# Reading a binder for a 2OG-Fe(II) oxygenase, edit by edit

The binder covers a patch of the target where an exposed strand lies beside several loops. Part of the patch is greasy, part is charged, and much of it offers free backbone. The target is a 2OG-Fe(II) oxygenase from Pseudomonadota, one of a family of enzymes that use iron and 2-oxoglutarate to oxidise their substrates. The binder is an 85-residue minibinder.

Every structure and every verdict on binding below is computed; none has been measured in a laboratory.

Target sequence: MRWVTPPAGMVNPTLPHNDGLVLPAGRIRYFSESECNEIVRLREHYSSKTAGTGDGGQNVSYRNRNTVVATFYSDERTAWIFERLESAIGDLMNHFRFELAGFFEGAQLYVYPTGGFLNAHMDIGKGYLSTRKLGITVQLSDPASYDGGELEFIDSTQTVPRERGTLVIFPTYMLHQVRPVTRGQRLSLVSWVHGPPFR

Starting binder: MSAAEKRQREYFEVFLDHLEDLKDQISAMPDASRRRFVAPLLRNFSNATPEELREVAEVLDMSASEIKEIYFTHAKRKIVLFIED

This is the structural model for those sequences.
Amino acid sequence: MRWVTPPAGMVNPTLPHNDGLVLPAGRIRYFSESECNEIVRLREHYSSKTAGTGDGGQNVSYRNRNTVVATFYSDERTAWIFERLESAIGDLMNHFRFELAGFFEGAQLYVYPTGGFLNAHMDIGKGYLSTRKLGITVQLSDPASYDGGELEFIDSTQTVPRERGTLVIFPTYMLHQVRPVTRGQRLSLVSWVHGPPFR
Amino acid sequence: MSAAEKRQREYFEVFLDHLEDLKDQISAMPDASRRRFVAPLLRNFSNATPEELREVAEVLDMSASEIKEIYFTHAKRKIVLFIED
């Protein structure tokens, strides 16, 4: 895959405008159907106990209704996932122009059941979360298998594509949410890229 | 207050909570870096009110005039870039 001409209205992509606004970018169907199936299957070997419940179980019940069912670190079964994520980041480095150091925490497989949601939040925070620069999501559910569950960036007029395998990369300072799932289940893989503080 | 205004206020309150988490990091930045980081934070909202901007200034321990200058310099959002694989 290669870069194509920027969308209408985008200025020269080799010299990103640093007006303090860097927007999400993505790859529609970046992961194939079989790759998505394998990620979902891998949860059998990477059950998430405390890591997932640490976020969801720590007095934020009105903030979200989801479950982290697996946490993936890079090993012989999962290295290909991080290689694919790294490749997507590499293709977009000129767009973001962030200083990045690597994947310093596990990728998480989220399940949103019917009634599941994630209220508005930023992924960057204090302590360990202060070095989160980019968030990455991968749509793992067949879009026909669920309703609702839209990933939205607050005050954005654009719809985030729902095609299975779609990857979205966004700055961690962007406020975003997942709308309630009204039928079926939404599955996503979430990962973060860390780096030195923004400057 | 309209439903849209109530929704924006709710999002803005969540945003202020996150700013509390970030304020030490922001206050430690050199001026140029701070402005470059605060600008995209503020662009989470295209229609912030003067009172909301004053609240941001209060949380971040910055002057209201500095926050307003940053906010009004580049308020518009750009188009999200998506590529078909």
């Amino acid at each position: 895959m290669r870069w194509v001409t920027p969308p209408a209205g985008m200025v020269n992509p080799t010299l990103p405008h640093n007006d303090g606004l860097v927007l999400p970018a993505g790859r529609i169907r970046y992961f194939s159907e079989s790759e998505c199936n394998e990620i979902v299957r891998l949860r059998e070997h990477y059950s998430s106990k405390t890591a997932g419940t640490g976020d969801g179980g720590q007095n934020v019940s009105y903030r979200n209704r989801n479950t982290v069912v697996a946490t993936f670190y890079s090993d012989e079964r999962t290295a290909w996932i991080f290689e694919r994520l790294e490749s997507a980041i590499g293709d977009l480095m000129n767009h973001f122009r962030f200083e990045l150091a690597g994947f310093f925490e596990g990728a998480q497989l989220y399940v949103y059941p019917t009634g599941g949601f994630l209220n508005a939040h930023m992924d960057i925070g204090k302590g360990y979360l202060s070095t989160r620069k980019l968030g990455i999501t991968v749509q793992l559910s067949d879009p026909a298998s669920y309703d609702g569950g839209e990933l939205e960036f607050i005050d954005s007029t654009q719809t985030v594509p729902r095609e299975r395998g779609t990857l979205v990369i966004f700055p961690t300072y962007m406020l975003h949410q997942v709308r309630p799932v009204t039928r079926g289940q939404r599955l996503s893989l979430v990962s973060w890229v860390h780096g030195p503080p923004f400057r | 207050m309209s439903a849209a205004e109530k929704r924006q206020r709710e999002y803005f309150e969540v945003f202020l909570d996150h700013l509390e988490d970030l304020k030490d990091q922001i206050s430690a930045m050199p001026d140029a870096s701070r402005r470059r980081f605060v600008a995209p934070l503020l662009r989470n909202f295209s229609n912030a009110t003067p009172e909301e901007l004053r609240e941001v200034a209060e949380v971040l321990d910055m002057s209201a005039s500095e926050i307003k200058e940053i906010y009004f310099t580049h308020a518009k959002r750009k188009i999200v870039l998506f590529i078909e694989d």

In the starting model, binder helix 1 runs along target loop 120–126, with Y11 reaching I154 and Q177. Helix 2 faces target residues Y173, L175 and F198. The binder's C-terminal strand, residues 82–84, lies against target residues G26 to I28, and the loop before it meets P24 and Q158.

## F to M at 15, P to T at 40, R to F at 77, D to N at 85

This mutant makes four edits: one in helix 1, one in helix 2 and two in the C-terminal segment. Its predicted affinity is far lower, so the start remains the best design so far. M15 still packs on target M122, and T40 keeps Y173 but loses G20. N85 stays at the margin, as D85 was. The clearest loss is at position 77, where R77 had packed on D155 and S156 and bonded to the backbone of D155, while F77 has no steady contact. Losing a positive charge beside an acidic residue may contribute.

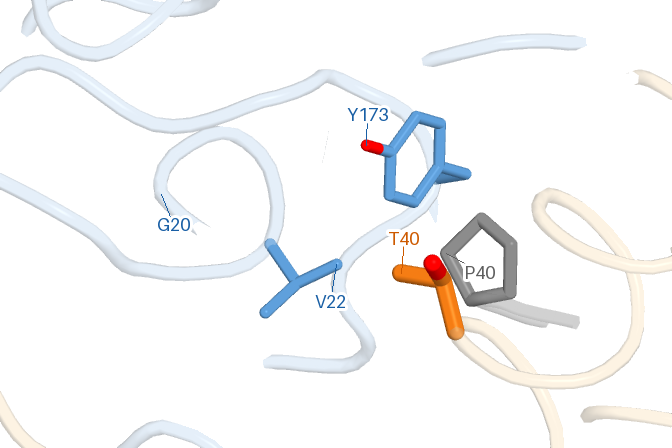
Close-up of P to T at position 40 near target residues G20, V22 and Y173, with the old side chain gray, the new one orange and the target blue. These views use one predicted model apiece and draw its polar contacts as dashes; the text counts only contacts that most of the models share.

## Y to N at 11, V to T at 14, S to R at 46

Two edits fall in helix 1 and one in the loop after helix 2. The mutant is a poorer predicted binder, and the start is kept. Y11 had packed on target A120, I154 and Q177 and hydrogen-bonded to Q177; N11 keeps only I154. Position 14 is peripheral before and after, and R46 still engages D155. The likeliest weakness is N11, a small polar side chain where an aromatic ring had filled space.

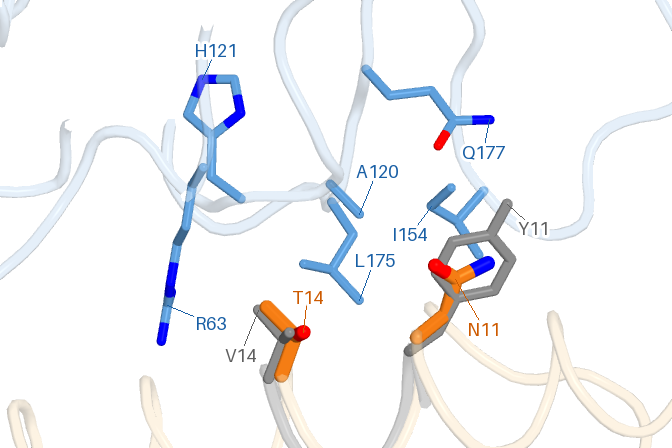
Close-up of Y to N at position 11 and V to T at position 14, with target residues R63, A120, H121, I154, L175 and Q177.

## L to M at 22, Q to P at 25, F to Q at 37, V to L at 80

These edits touch both helices and the C-terminal loop. Together they are predicted to be severely damaging, and the best design so far is unchanged. The model cannot place this mutant reliably, so only the old contacts can be read: L22 on target I124 and G125, Q25 on S130, F37 on Y173 and F198, and V80 on P24 and Q158. Q37 puts a polar group where a ring met two aromatic residues, one plausible cause among four edits.

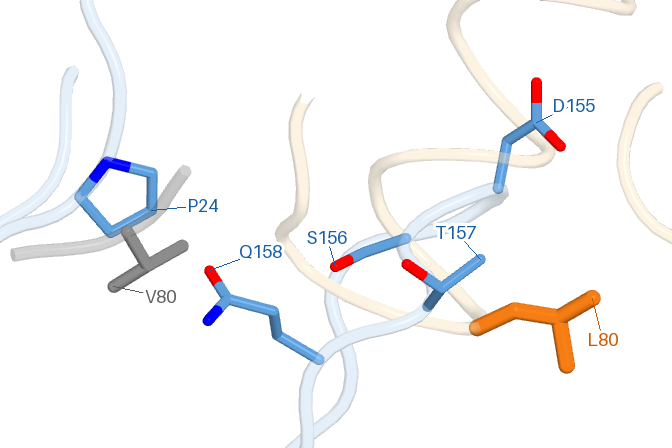
Close-up of V to L at position 80, laid onto the earlier design's pose, with target residues P24, D155, S156, T157 and Q158.

## Y to F at 11, P to Y at 40, N to K at 44, K to D at 76

Here one edit is in helix 1, two are in helix 2 and one is in a loop. Predicted binding is far weaker, and the start stands. Again there is no dependable placement. In the start, N44 packs on target L175 and its side chain bonds to the backbone of Y173 and L175, P40 rests on G20 and Y173, and K76 has no steady contact. K44 is longer and charged, which may suit N44's place poorly, but the set does not isolate it.

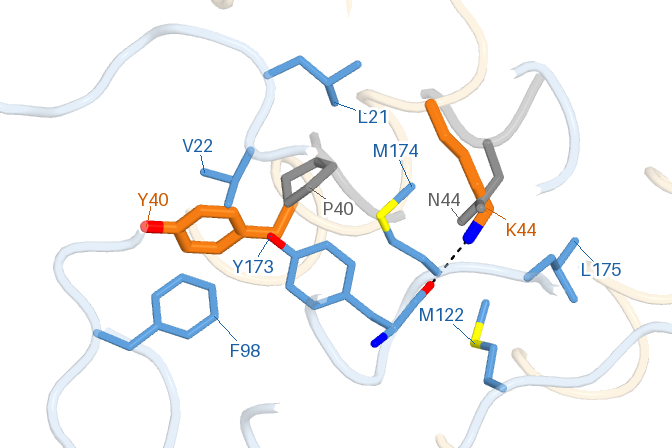
Close-up of N to K at position 44 and P to Y at position 40, with target residues L21, V22, F98, M122, Y173, M174 and L175.

## Y to F at 11, K to E at 78, F to Q at 82

The edits sit in helix 1, the C-terminal loop and the strand. This mutant ranks level with the best design so far, which is kept. F11 holds all three packing contacts and loses only the hydrogen bond to target Q177. E78 swaps packing on L23 for hydrogen bonds to T157. Q82 gives up I28 and P161, but packs on A25 and bonds to H95. Gains and losses may roughly cancel.

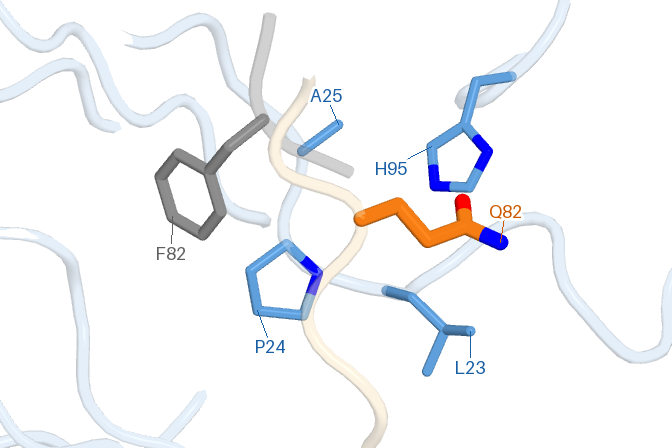
Close-up of F to Q at position 82, with the old binder laid onto the new pose and target residues L23, P24, A25 and H95.

## H to N at 18, A to N at 39, L to I at 41, D to Y at 85

Three edits lie in the helices and one at the C-terminal end. The mutant ranks lower, and nothing is carried forward. Y85 actually gains contact, packing on target R27 and Y30 and pairing with the backbone of I28. N18 keeps its bond to the backbone of M122 but loses H121, I41 loses M122, and N39 only grazes the target. The smaller helix side chains may cost more than Y85 brings.

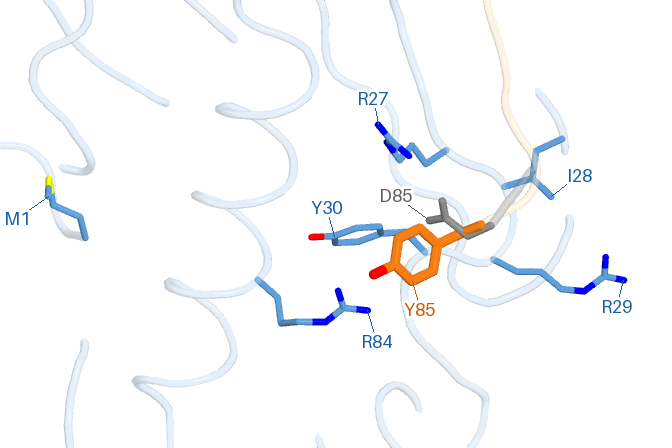
Close-up of D to Y at position 85, with target residues M1, R27, I28, R29, Y30 and R84.

## H to V at 18, L to F at 22, M to A at 29, V to S at 80

Two helix 1 residues and two loop residues change. The combination is predicted to be highly damaging, so the start remains in place. The mutant's own contacts cannot be trusted. What is at stake is H18's packing on target H121 and M122 and its bond to the backbone of M122, L22 on I124 and G125, M29 on F198, and V80 on P24 and Q158. V18 has no side-chain group able to replace H18's hydrogen bond, a likely cost.

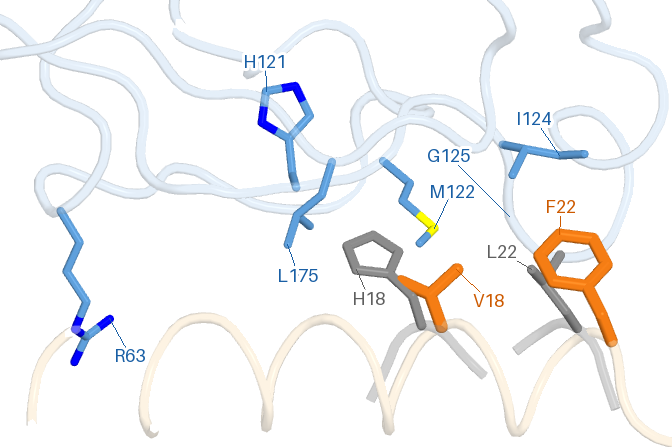
Close-up of H to V at position 18 and L to F at position 22, with target residues R63, H121, M122, I124, G125 and L175.

## Y to R at 11, L to N at 22, L to G at 81, D to E at 85

The edits are split between helix 1 and the C-terminal segment. This is a much poorer predicted binder, and the best design so far does not change. With no reliable pose, the old contacts are the guide: Y11 at target A120, I154 and Q177, L22 on I124 and G125, and L81 bonded through its backbone to P24 and G26. N22 trades a greasy side chain for a polar one, which probably weakens packing, though no edit stands alone.

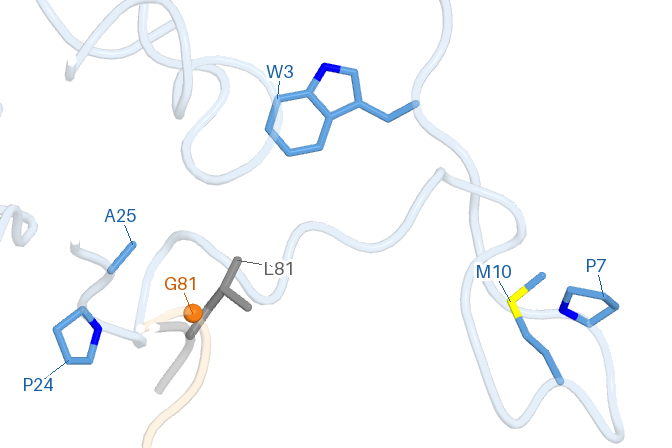
Close-up of L to G at position 81, with target residues W3, P7, M10, P24 and A25.

## P to A at 40, F to H at 45, V to E at 80

One edit is in helix 2, one in the loop after it and one in the C-terminal loop. Predicted affinity is higher, and A40, H45 and E80 are all carried forward. The contacts do not readily explain this. A40 keeps target Y173 but loses G20, H45 gives up L175, and E80 only brushes L23, P24 and Q158 where V80 had packed and bonded. Binder K78 does gain a contact with D155, and that pairing of opposite charges may help.

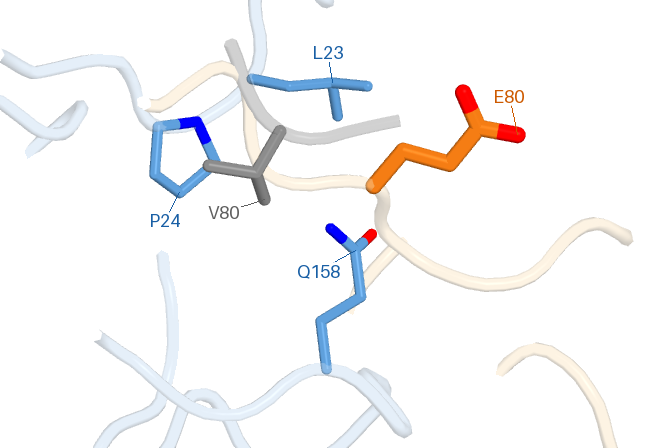
Close-up of V to E at position 80, with target residues L23, P24 and Q158.

## F to N at 15, R to Q at 43, E to L at 80

These edits fall in helix 1, helix 2 and the newly changed loop position. The mutant ranks far lower, and the design with E80 stays. No pose can be relied on. F15 had been packing on target M122 and L175, while R43 and E80 made only light contact. Losing the aromatic ring at 15 is a reasonable suspect, as it was with M15, but both times other edits came along.

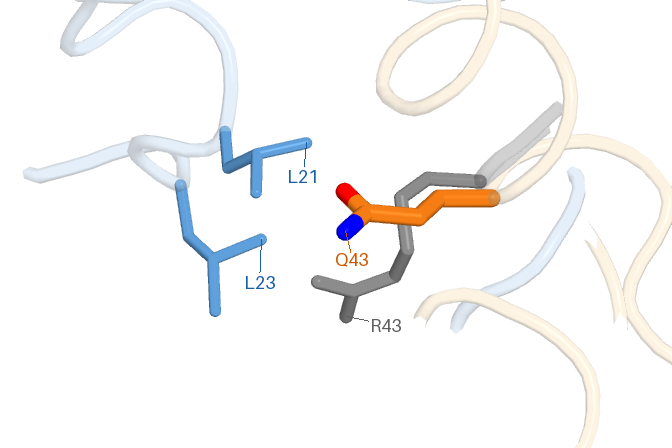
Close-up of R to Q at position 43, laid onto the earlier design's pose, with target residues L21 and L23.

## L to F at 22, A to E at 40, I to V at 83, E to R at 84

Both helices and the strand are edited. Predicted binding is far weaker, so these changes are dropped. The new arrangement is unresolved. Before the edits, E84 forms a salt bridge with target R27, I83 packs on G26, R27, I28 and P161, L22 meets I124, and A40 meets Y173. R84 would set positive charge against positive charge, a likely contributor.

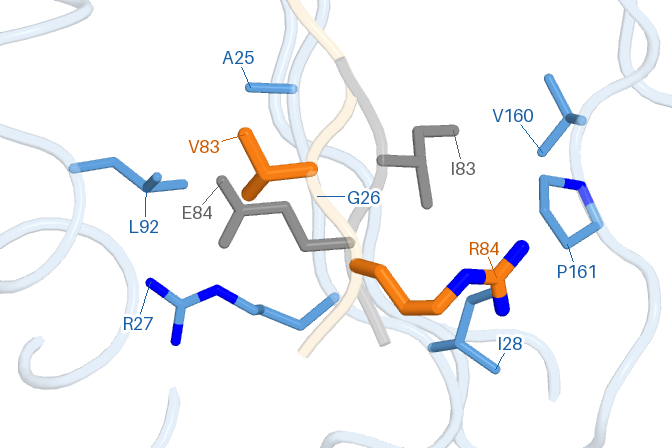
Close-up of I to V at position 83 and E to R at position 84, laid onto the earlier design's pose, with target residues A25, G26, R27, I28, L92, V160 and P161.

## Y to H at 11, F to L at 37, N to K at 44

One helix 1 residue and two helix 2 residues change. The set is predicted to be strongly damaging, and the best design so far holds. The mutant has no trustworthy pose. Its edits replace Y11 at target A120, I154 and Q177, F37 at Y173 and F198, and N44, which bonds to the backbone of Y173 and L175. H11 is smaller and more polar than tyrosine, so it may fill the site less well.

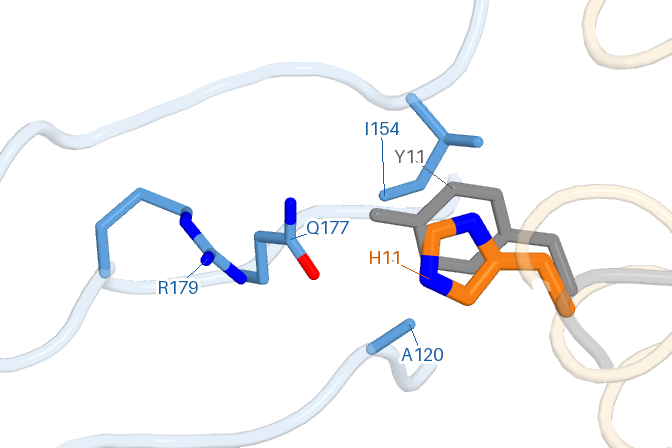
Close-up of Y to H at position 11, laid onto the earlier design's pose, with target residues A120, I154, Q177 and R179.

## H to F at 45, I to T at 79, F to N at 82, E to Q at 84

Position 45 returns to its original residue, and three edits enter the C-terminal loop and strand. The mutant is a better predicted binder, and all four edits are carried forward. F45 packs on target L175 again. T79 loses P24 and M174 but adds a side-chain hydrogen bond to D155. N82 bonds to H95 while keeping the strand pairing, and Q84 replaces the salt bridge to R27 with a hydrogen bond. Polar side chains seem to suit this edge, though the credit cannot be divided.

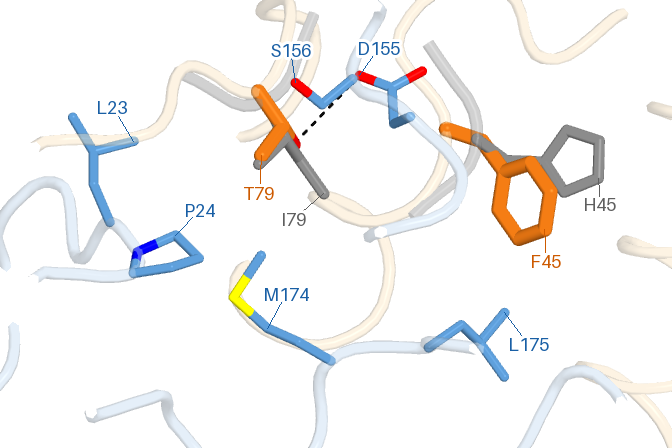
Close-up of I to T at position 79 and H to F at position 45, with target residues L23, P24, D155, S156, M174 and L175.

## Q to D at 25, N to W at 44, F to N at 45, N to Y at 82

The edits span helix 1, the end of helix 2, the following loop and the strand. Predicted affinity is lower, and the previous design is kept. D25 loses its bond to the backbone of target G125, W44 loses those to Y173 and L175, N45 leaves L175, and Y82 no longer bonds to H95. W44 packs on I154 and L175, but that greasy contact may not repay the lost hydrogen bonds.

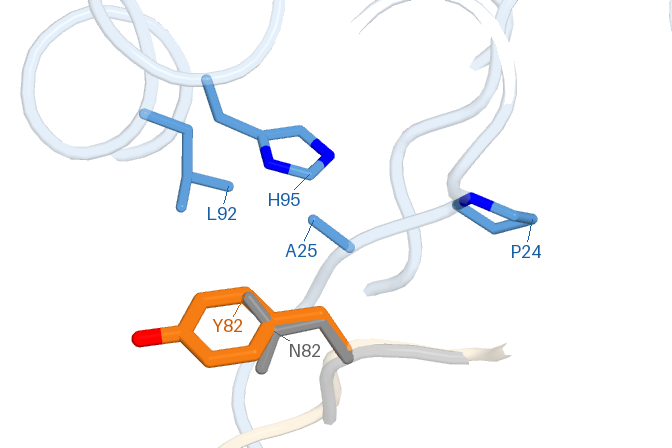
Close-up of N to Y at position 82, with target residues P24, A25, L92 and H95.

## Y to W at 11, F to L at 37, L to K at 81

Each helix takes one edit and the C-terminal loop takes another. The mutant ranks lower and is set aside. K81 reaches target T159 and V160 and adds a bond to the backbone of Q158, yet loses P24. W11 keeps I154 and the bond to Q177 but loses A120, and L37 keeps F198 but not Y173. T79 also loses its backbone bonds to D155. Less aromatic contact at 37 may be part of the cost.

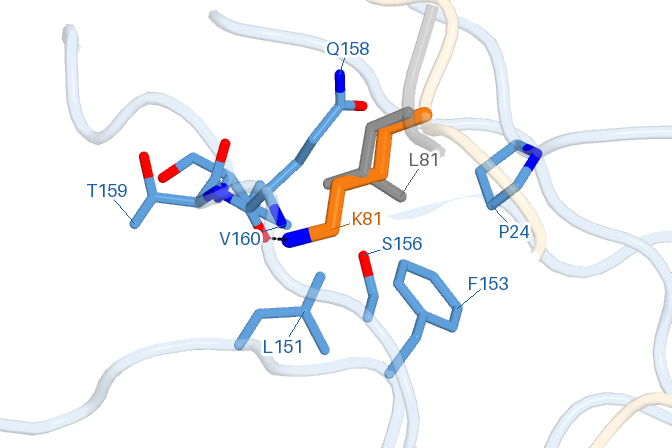
Close-up of L to K at position 81, with target residues P24, L151, F153, S156, Q158, T159 and V160.

## L to I at 22, Q to R at 25, N to L at 44, L to I at 81

Three helix edits join one in the C-terminal loop. Predicted binding is far weaker, and the best design so far survives. I22 and I81 keep their predecessors' contacts, and R25 swaps the backbone of target G125 for S130. L44 still packs on M174 but loses L175 and both backbone hydrogen bonds, which its side chain cannot make. That may matter, though it hardly accounts for so large a drop.

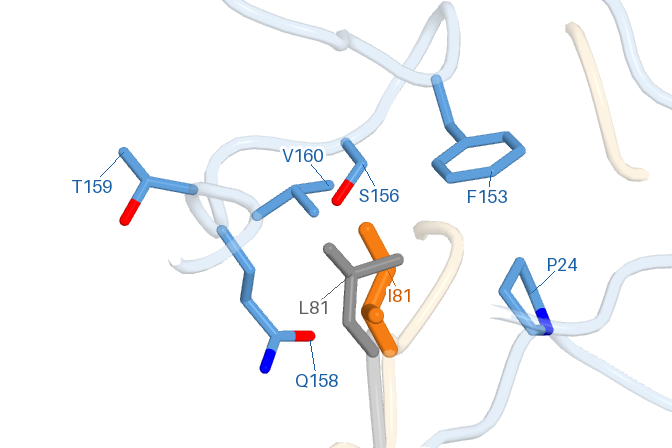
Close-up of L to I at position 81, with target residues P24, F153, S156, Q158, T159 and V160.

## A to W at 40, N to F at 44, Q to E at 84

Two edits enlarge helix 2 side chains, and the third restores the original strand residue. This is a poorer predicted binder, so A40, N44 and Q84 remain. W40 adds target L21 to Y173, and E84 regains the salt bridge with R27. F44 packs on D155, Y173 and M174 but loses the bonds to the backbone of Y173 and L175. Extra packing may not make up for those lost bonds.

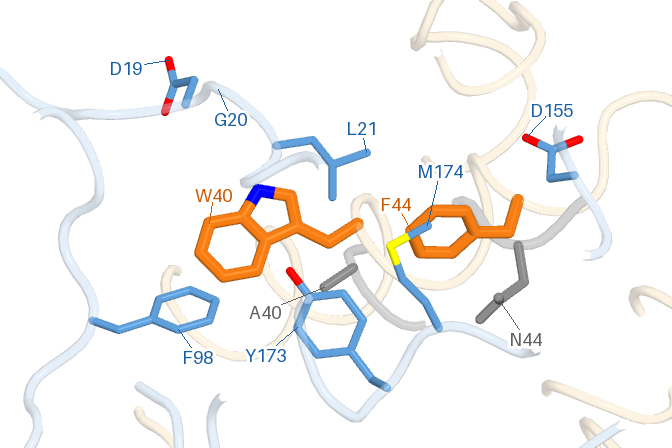
Close-up of N to F at position 44 and A to W at position 40, with target residues D19, G20, L21, F98, D155, Y173 and M174.

## The overall best design

The best design overall is the mutant that brought in T79, N82 and Q84 and restored F45. It also carries A40 and E80, and it ranks better than the start.

Final binder: MSAAEKRQREYFEVFLDHLEDLKDQISAMPDASRRRFVAALLRNFSNATPEELREVAEVLDMSASEIKEIYFTHAKRKTELNIQD

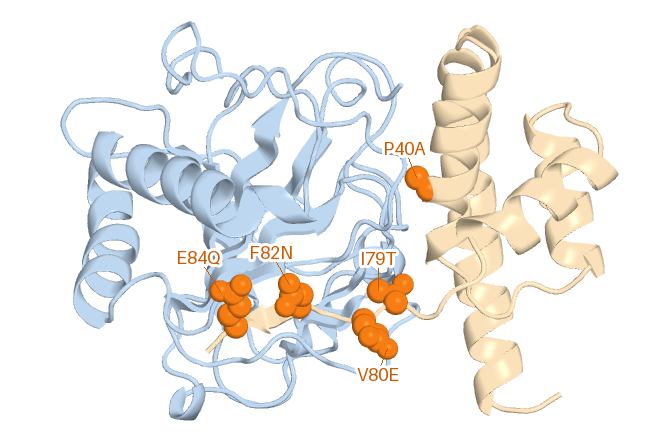
The whole final complex, with the target pale blue, the binder pale orange and the side chains that differ from the start shown as orange spheres.

## What this target wants from a binder

The predictions favor an aromatic residue at binder position 11, against target A120, I154 and Q177. Tyrosine is kept, and phenylalanine is tolerated in one set but not in another. Phenylalanine is also favored at 15 and 37, facing M122 and L175, and Y173 and F198. Leucine at 22 is the safe choice, since every set that changes it ranks far lower, even when isoleucine keeps its contacts.

Position 44 calls for a small side chain that can hydrogen-bond to the backbone of Y173 and L175. Asparagine does this, and every set with a lysine or a greasy replacement there loses ground. At 40, alanine belongs to an improved set, while threonine, tyrosine, glutamate and tryptophan all appear in losing ones.

Along the C-terminal segment, the predictions favor polar residues: threonine at 79 near D155, asparagine at 82 near H95, and glutamine at 84 beside R27. Arginine at 84 is best avoided. Glutamate at 80 is favored too, though its contacts do not say why. Most edits came in groups, so these are leanings, not proofs for single residues.